Side-chain replacements in an antibody against Lectin A

The target is Lectin A from Photorhabdus laumondii subsp. laumondii: MSDWSGSVPANAENGKSTGLILKQGDTISVVAHGWVKYGRDNVEWAAPDGPVPNNPQPSSIATLVAKIANKKFAIGNGVLHKTVPVDGELILLFNDVPGTFGDNSGEFQVEVIIESRYSPLK

The starting antibody Fv, numbered sequentially along each chain: VH: QVQLVQSGAEVKKPGASVKVSCKASGYTYTNAFFEWVRQAPRQGLEWMGEISFSTGETRLNQKFKDRVTMTRDTSTSTVYMELSSLRSEDTAVYYCARSAVVANMAYWGQGTLVTVSS VL: DIVMTQTPLSLSVTPGQPASISCRSSQSLHDPDRLGAFYWYLHKPGQPPQLLIYETSIRLSGVPDRFSGSGSGTDFTLKISRVEAEDVGVYYCMQDLEYPYTFGGGTKVEIK

Computed backbone of the complex, before any changes:
């Protein structure tokens, strides 16, 4: 069972708040799937790992990412057993250029599992 | 789209405090972070600290930790930086900046000149 | 604190010619868990600083494609393929990998 599951719209410039409050040292896993469109051209489609192979991008643009505090982290199709490096709420977002979200459509489906909570007594 | 308007220039004596405001107009995301950056005459840019607009939590440059306070007012979309125990070397232009969700310090205020003179 | 060292301190460039600015960090900015901790800003005379490039190479919307960023680890470069009069100002690199965030010392670009 996931601790959070939901959709991450490609046009949500401020991302999707999960409500999951993470602490440094927690361990999480994330899996994601789906397709989004990040432009009007018929080759401007992306999976959570990024644009389709016949329209590659040279950076992390058009990938699924996480933001915790004011720090951004790669997610893509998923991460397993990842240690949380800072305290904060987990925010998920489509990594597009600011101001270009208006013509994006579709959403990713994402599941998050908190594998363990860090304890300072360990 | 985002405009940051800062309070006006200030002249202070050594030992006084100054409080600079930065009001965001346009659409402000609740998960935004604001930064304060200063530039002394003939110097580069120096980061002073960061405040979460949603929680009010701060991360301060240790250089200023004992003298700087950062606050925000969500009802007016305004952030504040107060610098106490002013010295002549605190004479600078003070900028606020707001992060875009994907990029730090994407939008900047016009700057506030603070002059500290005896 | 991470020290960011820019070279050169100033450039005087004939209009239409290329320019290249280097920034070196005192420690690697690579972190396998983080996306992009390196930025370029331009501070034009009479204006506040403006963001040009984030994540090393991504241009902010509205930034001309004559600006390009590259680099990894400790060595980063901003290139302007054809300098124009509006490009005059002081360019700063910045890192947000670790607190405190730190800027380079600046590179002044002028037209000759």
């Amino acid at each position: 069972m996931s601790d959070w599951s939901g959709s991450v719209p490609a046009n949500a410039e401020n991302g999707k708040s999960t409500g999951l409050i993470l602490k440094q040292g927690d361990t999480i896993s994330v899996v994601a799937h789906g397709w989004v469109k990040y432009g009007r051209d018929n080759v401007e489609w992306a999976a959570p790992d990024g644009p389709v192979p016949n329209n590659p991008q040279p950076s992390s643009i058009a990938t699924l990412v996480a933001k915790i505090a004011n720090k951004k982290f790669a997610i893509g199709n998923g991460v397993l057993h990842k240690t949380v490096p800072v305290d904060g709420e987990l925010i998920l977002l489509f990594n597009d250029v600011p101001g270009t979200f208006g013509d994006n459509s579709g959403e990713f489906q994402v599941e998050v599992i908190i594998e363990s909570r860090y304890s300072p007594l360990k | 789209q985002v405009q940051l308007v800062q309070s006006g220039a200030e002249v202070k004596k050594p030992g006084a405090s100054v409080k600079v405001s930065c009001k965001a107009s346009g659409y402000t995301y609740t998960n935004a972070f604001f930064e304060w950056v200063r530039q002394a005459p003939r110097q580069g840019l120096e980061w002073m600290g960061e405040i979460s607009f949603s929680t009010g939590e701060t991360r301060l440059n240790q250089k200023f930790k004992d003298r700087v306070t950062m606050t925000r007012d969500t009802s007016t979309s305004t952030v504040y930086m107060e610098l106490s125990s002013l010295r002549s070397e605190d004479t600078a232009v003070y900028y606020c900046a707001r992060s875009a969700v994907v990029a730090n310090m994407a939008y900047w205020g016009q700057g506030t000149l603070v002059t500290v003179s005896s | 604190d991470i020290v960011m060292t820019q070279t050169p301190l100033s450039l005087s460039v004939t209009p239409g010619q290329p320019a290249s600015i280097s920034c070196r960090s005192s420690q690697s900015l690579h972190d396998p868990d983080r996306l992009g901790a390196f930025y370029w800003y331009l501070h034009k005379p009479g204006q506040p600083p403006q963001l040009l490039i984030y994540e090393t190479s991504i241009r902010l919307s509205g930034v001309p494609d004559r600006f390009s960023g590259s680099g990894s680890g400790t060595d980063f470069t901003l290139k302007i393929s054809r300098v124009e009069a509006e490009d005059v100002g002081v360019y700063y690199c910045m890192q947000d990998l670790e607190y405190p965030y730190t800027f380079g010392g600046g590179t002044k670009v002028e037209i000759k």

Every structure here, and every gain, loss or lack of change, is computed rather than measured.

What does VH E50L+N104L with VL R34D do to the starting design, our first parent? VH Glu50 hydrogen-bonds to target Asn70, which VH Asn104 grazes. VL Arg34 rests against target Phe73 and the similarly charged Lys71.

Result: The modelled interaction gets weaker. VL Asp34 forms a salt bridge with target Lys71, but target Asn70 loses its hydrogen bonds from VH positions 35 and 50, which may outweigh that gain.

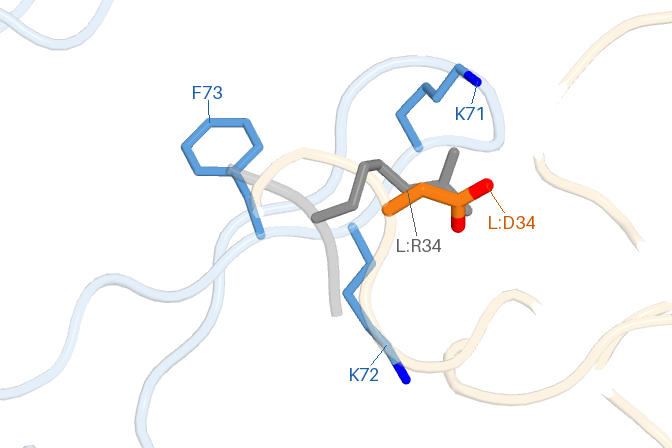
VL R34D beside target Lys71, Lys72 and Phe73, with the old side chain gray, the new one orange and target residues blue. These views use one predicted model apiece and draw its polar contacts as dashes; only those that persist from model to model count as bonds in the text.

What about VH Y29I+N104L with VL Y54I? VH Tyr29 contacts target Asn14, VH Asn104 grazes Asn70, and VL Tyr54 lies against Pro98.

Result: The mutant is predicted to be tolerated, and the parent stays. Neither isoleucine keeps its tyrosine's contact, suggesting that those contacts are dispensable here.

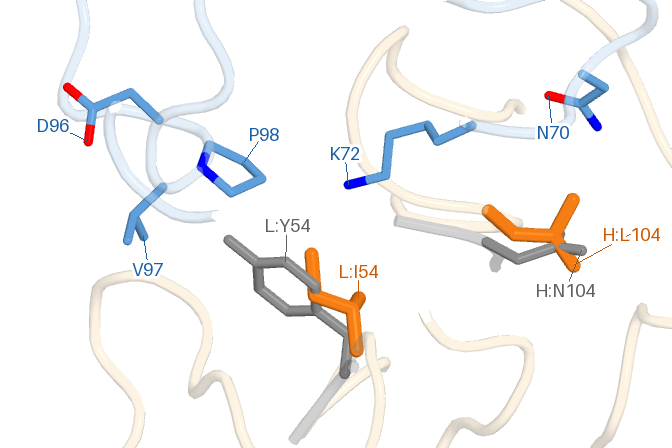
VL Y54I and VH N104L near target Asn70, Lys72 and Pro98.

How does VH F33Q+E50H fare? VH Phe33 covers the target's Ala69 and Asn70, and VH Glu50 hydrogen-bonds to the latter.

Result: Predicted affinity is far lower. The antibody cannot be placed reliably, so there are no new contacts to interpret, though disturbing two partners of one target loop is a plausible cause.

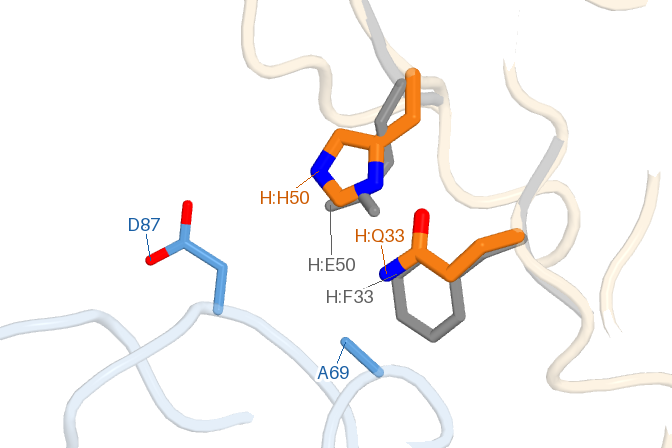
VH F33Q+E50H, with the old binder overlaid on the new pose, near target Ala69 and Asp87.

What follows from VH V102I+N104D with VL P32G? VH Val102, in CDR-H3, touches target Pro98 and bonds to Lys72 through its own backbone. VH Asn104 skims target Asn70, while VL Pro32 has no lasting contact.

Result: Predicted affinity is about unchanged, so the parent is kept. VH Ile102 also reaches target Leu93 and Val97, and VH Asp104 hydrogen-bonds to Asn70. Packing lost elsewhere may offset these additions.

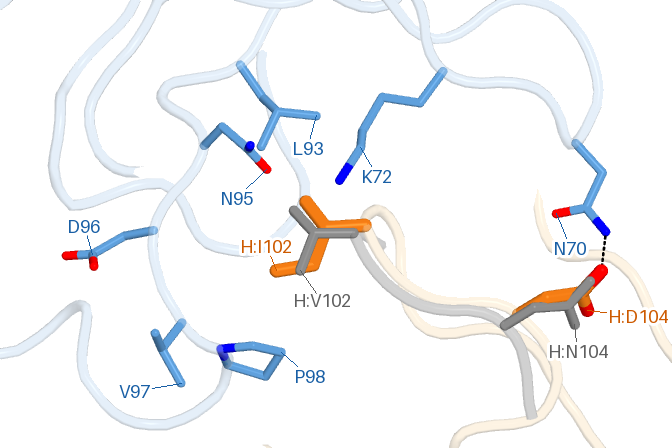
VH V102I+N104D among target Asn70, Lys72, Leu93, Val97 and Pro98.

What happens with VH N31Y and VL Y54F+Y101S? VH Asn31, in CDR-H1, hydrogen-bonds to the backbone of target Asn14. VL Tyr54 meets target Pro98, and VL Tyr101 brushes Asn70 and Lys71.

Result: The combination is predicted to improve binding and becomes the parent. VH Tyr31 hydrogen-bonds to target Ser17 and rests on Ile91, VL Phe54 covers Val97 and Pro98, and VL Ser101 makes no steady contact. Broader nonpolar packing may help, but no single replacement can be credited.

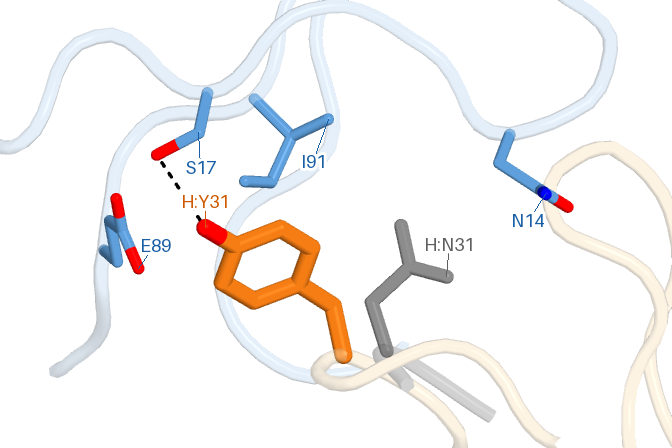
VH N31Y beside target Asn14, Ser17 and Ile91.

How does this parent respond to VH Y31H+V102T? VH Tyr31 sits on target Ser17 and Ile91, and VH Val102 on Leu93 and Pro98.

Result: The modelled interaction gets stronger, and both replacements carry forward. VH His31 keeps the packing without the hydrogen bond. VH Thr102 contacts target Leu93 and Asn95 and hydrogen-bonds to the Asp96 backbone. Threonine offers a hydroxyl on a valine-sized frame, which probably suits this partly polar spot.

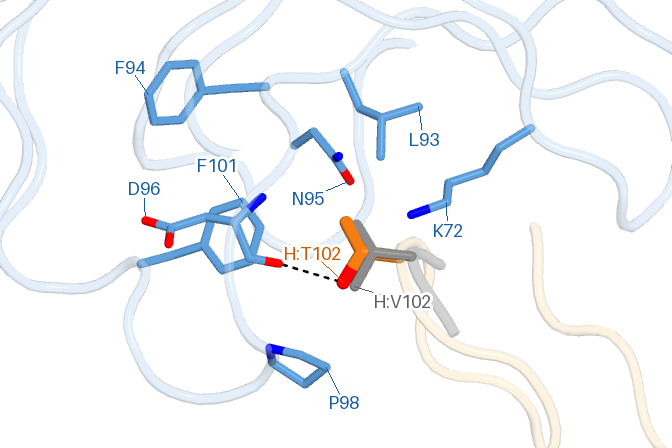
VH V102T among target Lys72, Leu93, Asn95 and Asp96.

What is the effect of VH V101A with VL L97A+S101Y? VH Val101 touches target Glu13, Asn14 and Leu93, and its backbone bonds to Lys67. VL Leu97 grazes target Lys71, and VL Ser101 has no steady partner.

Result: The predicted effect is neutral, leaving the parent in place. VH Ala101 retains the backbone bond and the contact with target Leu93, perhaps the essential parts. The hydrogen bonds from VH Glu35 and Ser99 to target Asn70 disappear without evident cost.

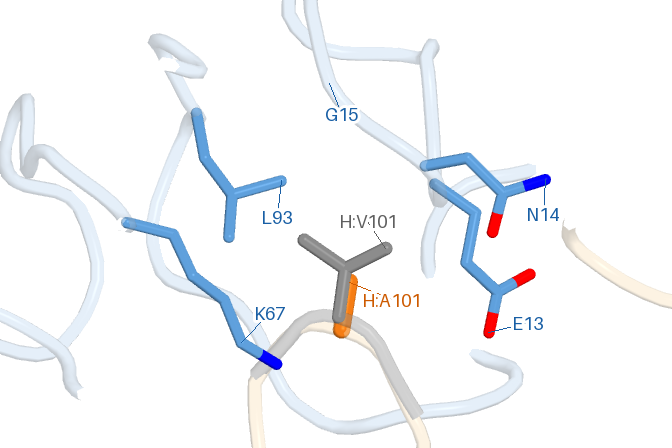
VH V101A near target Glu13, Asn14, Lys67 and Leu93.

What does VH E35Q+T102V do? VH Glu35 hydrogen-bonds to target Asn70, and VH Thr102 to the backbone of target Asp96.

Result: This pair is predicted to impair binding. Both bonds vanish. Because the previous mutant lost the VH Glu35 bond harmlessly, suspicion falls on the missing hydroxyl, although removing the glutamate's charge could also matter.

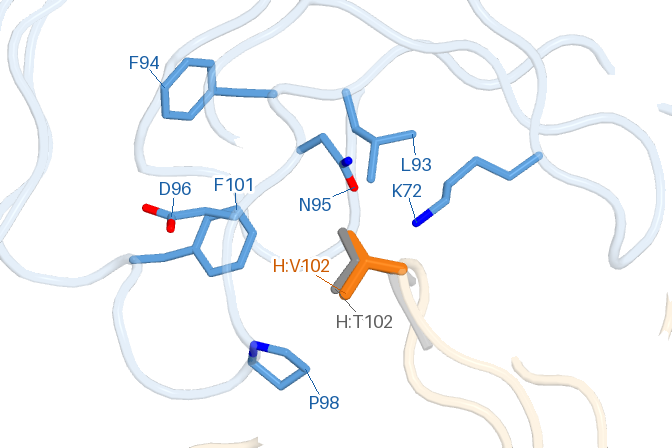
VH T102V among target Leu93, Asn95, Asp96 and Pro98.

What comes of VH F33L+A100W with VL E55N? VH Phe33 covers target Ala69 and Asn70, while VH Ala100 touches Pro98 and bonds through its backbone to Lys67. VL Glu55 pairs with the charge of target Lys72 and hydrogen-bonds to Ser60 and Asn95.

Result: Predicted affinity is lower. VH Leu33 still meets the same loop, and VH Trp100 spreads over target Glu13, Leu93, Pro98 and Phe101. However, VL Asn55 cannot keep the salt bridge, and hydrogen bonds to target Asn70 are lost. The added bulk apparently fails to repay these polar losses.

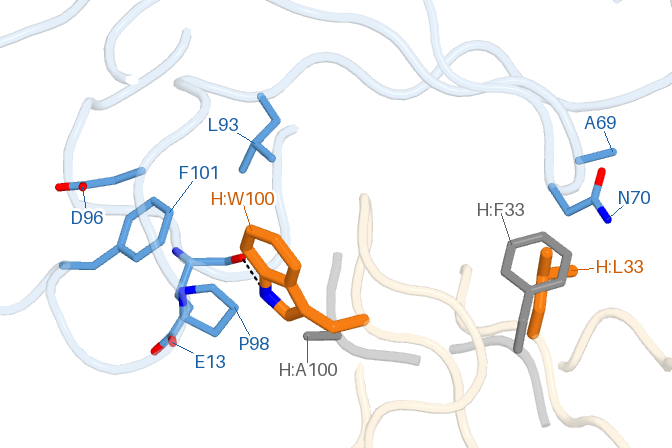
VH F33L+A100W near target Glu13, Ala69, Asn70, Pro98 and Phe101.

How about VH V101I with VL Y99L? VH Val101 lies against target Glu13, Asn14 and Leu93, and VL Tyr99 against Lys71.

Result: The predicted effect is slightly positive, making this the parent. VH Ile101 keeps the same partners, while VL Leu99 only skims target Lys71. Isoleucine may fill the space a little better, but the contacts offer no clear explanation.

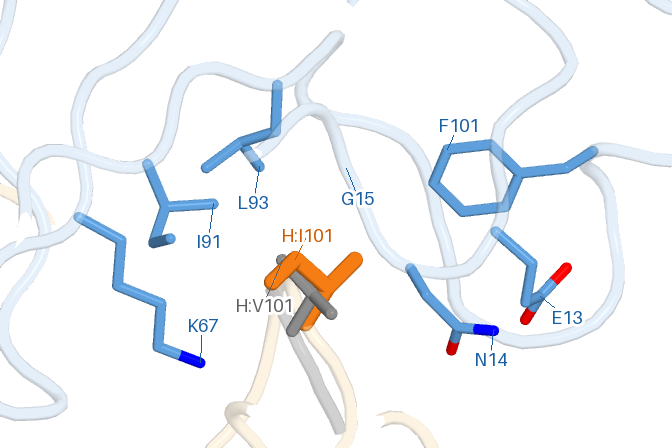
VH V101I among target Glu13, Asn14, Lys67 and Leu93.

What changes with VH S99E and VL R34Y? VH Ser99 hydrogen-bonds to target Asn70. VL Arg34 lies along target Lys71 and Phe73 and bonds to the Lys72 backbone.

Result: The modelled interaction weakens. VH Glu99 trades its bond for a salt bridge with target Lys67, and VH Glu50 also lets go of Asn70. VL Tyr34 packs in place without arginine's hydrogen bond. The lost bonds may be worth more than the new charge pair.

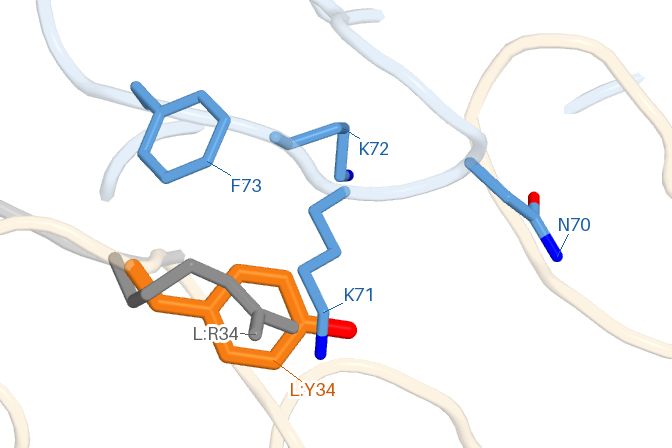
VL R34Y beside target Lys71, Lys72 and Phe73.

Where does VH A100Y with VL L35E lead? VH Ala100 meets target Lys67 and Pro98. VL Leu35, in CDR-L1, nestles among target Ser60, Val65, Lys72, Phe73 and Ala74.

Result: The mutant is predicted to be severely damaging to binding. The antibody shifts, VH Tyr100 rests on target Glu13 and Pro98, and VL Glu35 keeps only a backbone bond to Lys72. A charge probably fits poorly in this largely nonpolar patch, and the bulky tyrosine may contribute.

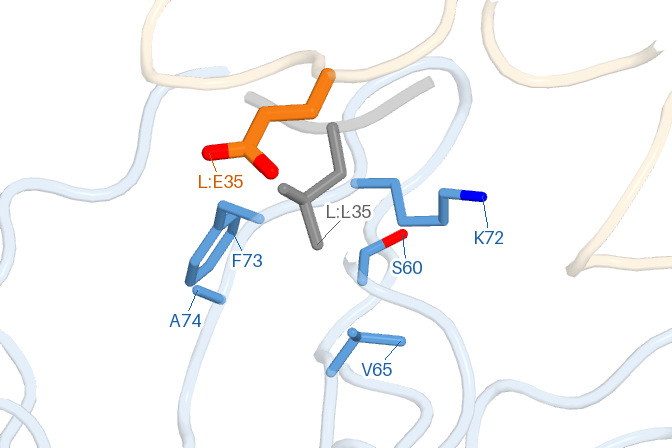
VL L35E among target Ser60, Val65, Lys72, Phe73 and Ala74.

How does VH F33Y+A100N compare with the parent? VH Phe33 contacts target Ala69 and Asn70, and VH Ala100 contacts Lys67 and Pro98.

Result: Predicted affinity is much lower. Both new residues keep these contacts, which therefore do not explain the drop. Indirect losses may matter, including the hydrogen bonds from VH Glu50 to target Asn70 and from VH His31 to target Ser17.

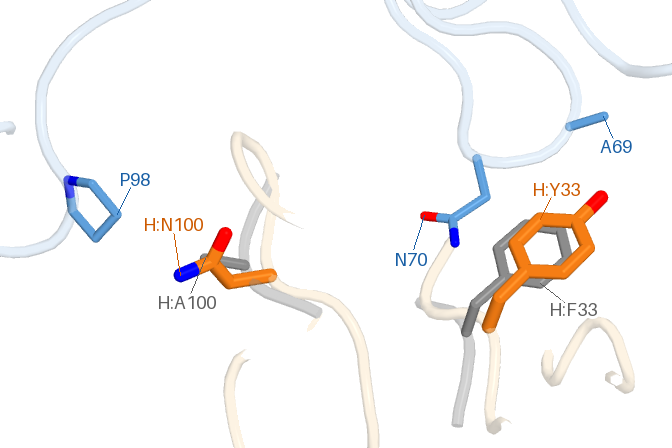
VH F33Y+A100N near target Ala69, Asn70 and Pro98.

What do VH F33I and VL R34E+L35T do together? VH Phe33 covers target Ala69 and Asn70, while VL Arg34 and Leu35 line the target strand from Lys71 to Ala74.

Result: The predicted effect is strongly negative. VL Glu34 gains a salt bridge with target Lys71, but VH Ile33 hardly reaches its loop, and VL Thr35 packs only against target Ser60 and Ala74. Reduced packing by both chains is the likely cost.

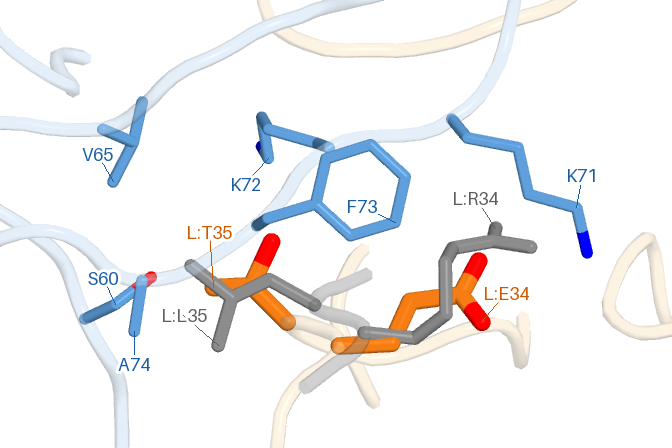
VL R34E+L35T beside target Ser60, Val65, Lys71, Phe73 and Ala74.

What happens with VH H31V and VL L35Y? In this parent, VH His31 hydrogen-bonds to target Asn14 and Ser17 and touches Ile91. VL Leu35 occupies the patch around target Val65 and Phe73, bonding backbone to backbone with Lys72.

Result: The replacements are predicted to impair binding. VH Val31 merely touches target Asn14, and VL Tyr35 loses Phe73 and Lys72. The ring may be too large for the patch, and valine's side chain cannot hydrogen-bond.

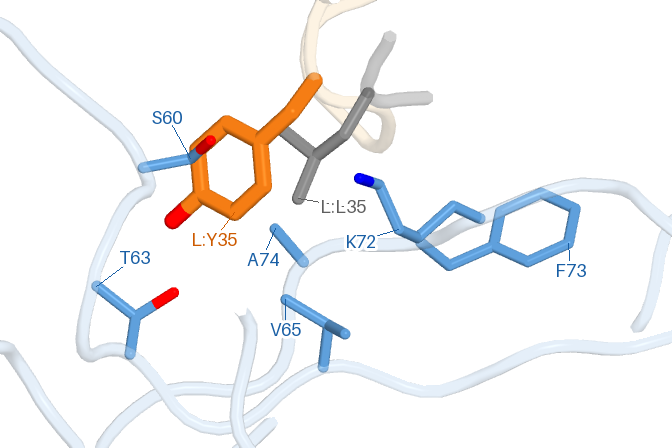
VL L35Y among target Ser60, Val65, Lys72, Phe73 and Ala74.

The best design of the series carries VH N31H+V101I+V102T and VL Y54F+Y99L+Y101S, and its predicted affinity is far higher than the starting design's, with a confidently modelled interface: VH: QVQLVQSGAEVKKPGASVKVSCKASGYTYTHAFFEWVRQAPRQGLEWMGEISFSTGETRLNQKFKDRVTMTRDTSTSTVYMELSSLRSEDTAVYYCARSAITANMAYWGQGTLVTVSS VL: DIVMTQTPLSLSVTPGQPASISCRSSQSLHDPDRLGAFYWYLHKPGQPPQLLIFETSIRLSGVPDRFSGSGSGTDFTLKISRVEAEDVGVYYCMQDLELPSTFGGGTKVEIK

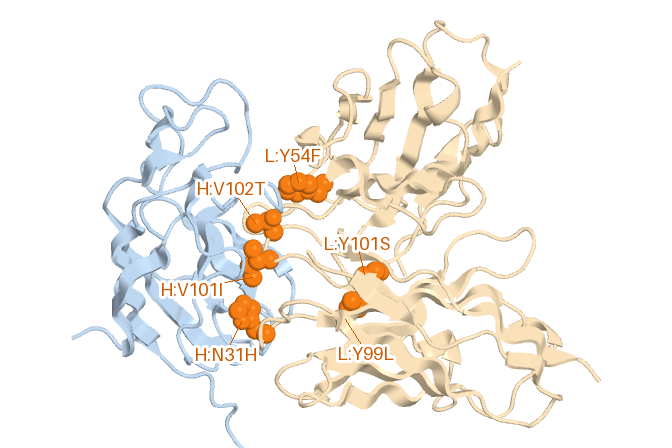
The final complex, with the target pale blue, the binder pale orange and side chains that differ from the start as orange spheres.

What does Lectin A want from a binder? The replacements came in groups, so preferences at single positions are inferences. Along the target strand from Lys71 to Ala74, the predictions favor a medium-sized hydrophobic residue, VL Leu35, supported by the long VL Arg34 and the acidic VL Glu55. At target Ala69 and Asn70 they favor the plain aromatic ring of VH Phe33 among hydrogen-bonding side chains, especially VH Glu50.

In CDR-H3, the predictions favor a small VH Ala100, an aliphatic VH Ile101 and the hydroxyl of VH Thr102 facing the target's Asp96 backbone. A polar ring at VH position 31 appears to suit target Ser17 and Ile91, as VL Phe54 suits target Val97 and Pro98.

The predictions argue against replacing VH Phe33 or Glu50, enlarging VH Ala100, or putting a charged, small polar or aromatic residue at VL position 35. They also caution against trading packing and hydrogen bonds for charge pairs: every mutant that gains a salt bridge to target Lys67 or Lys71 has lower predicted affinity than its parent.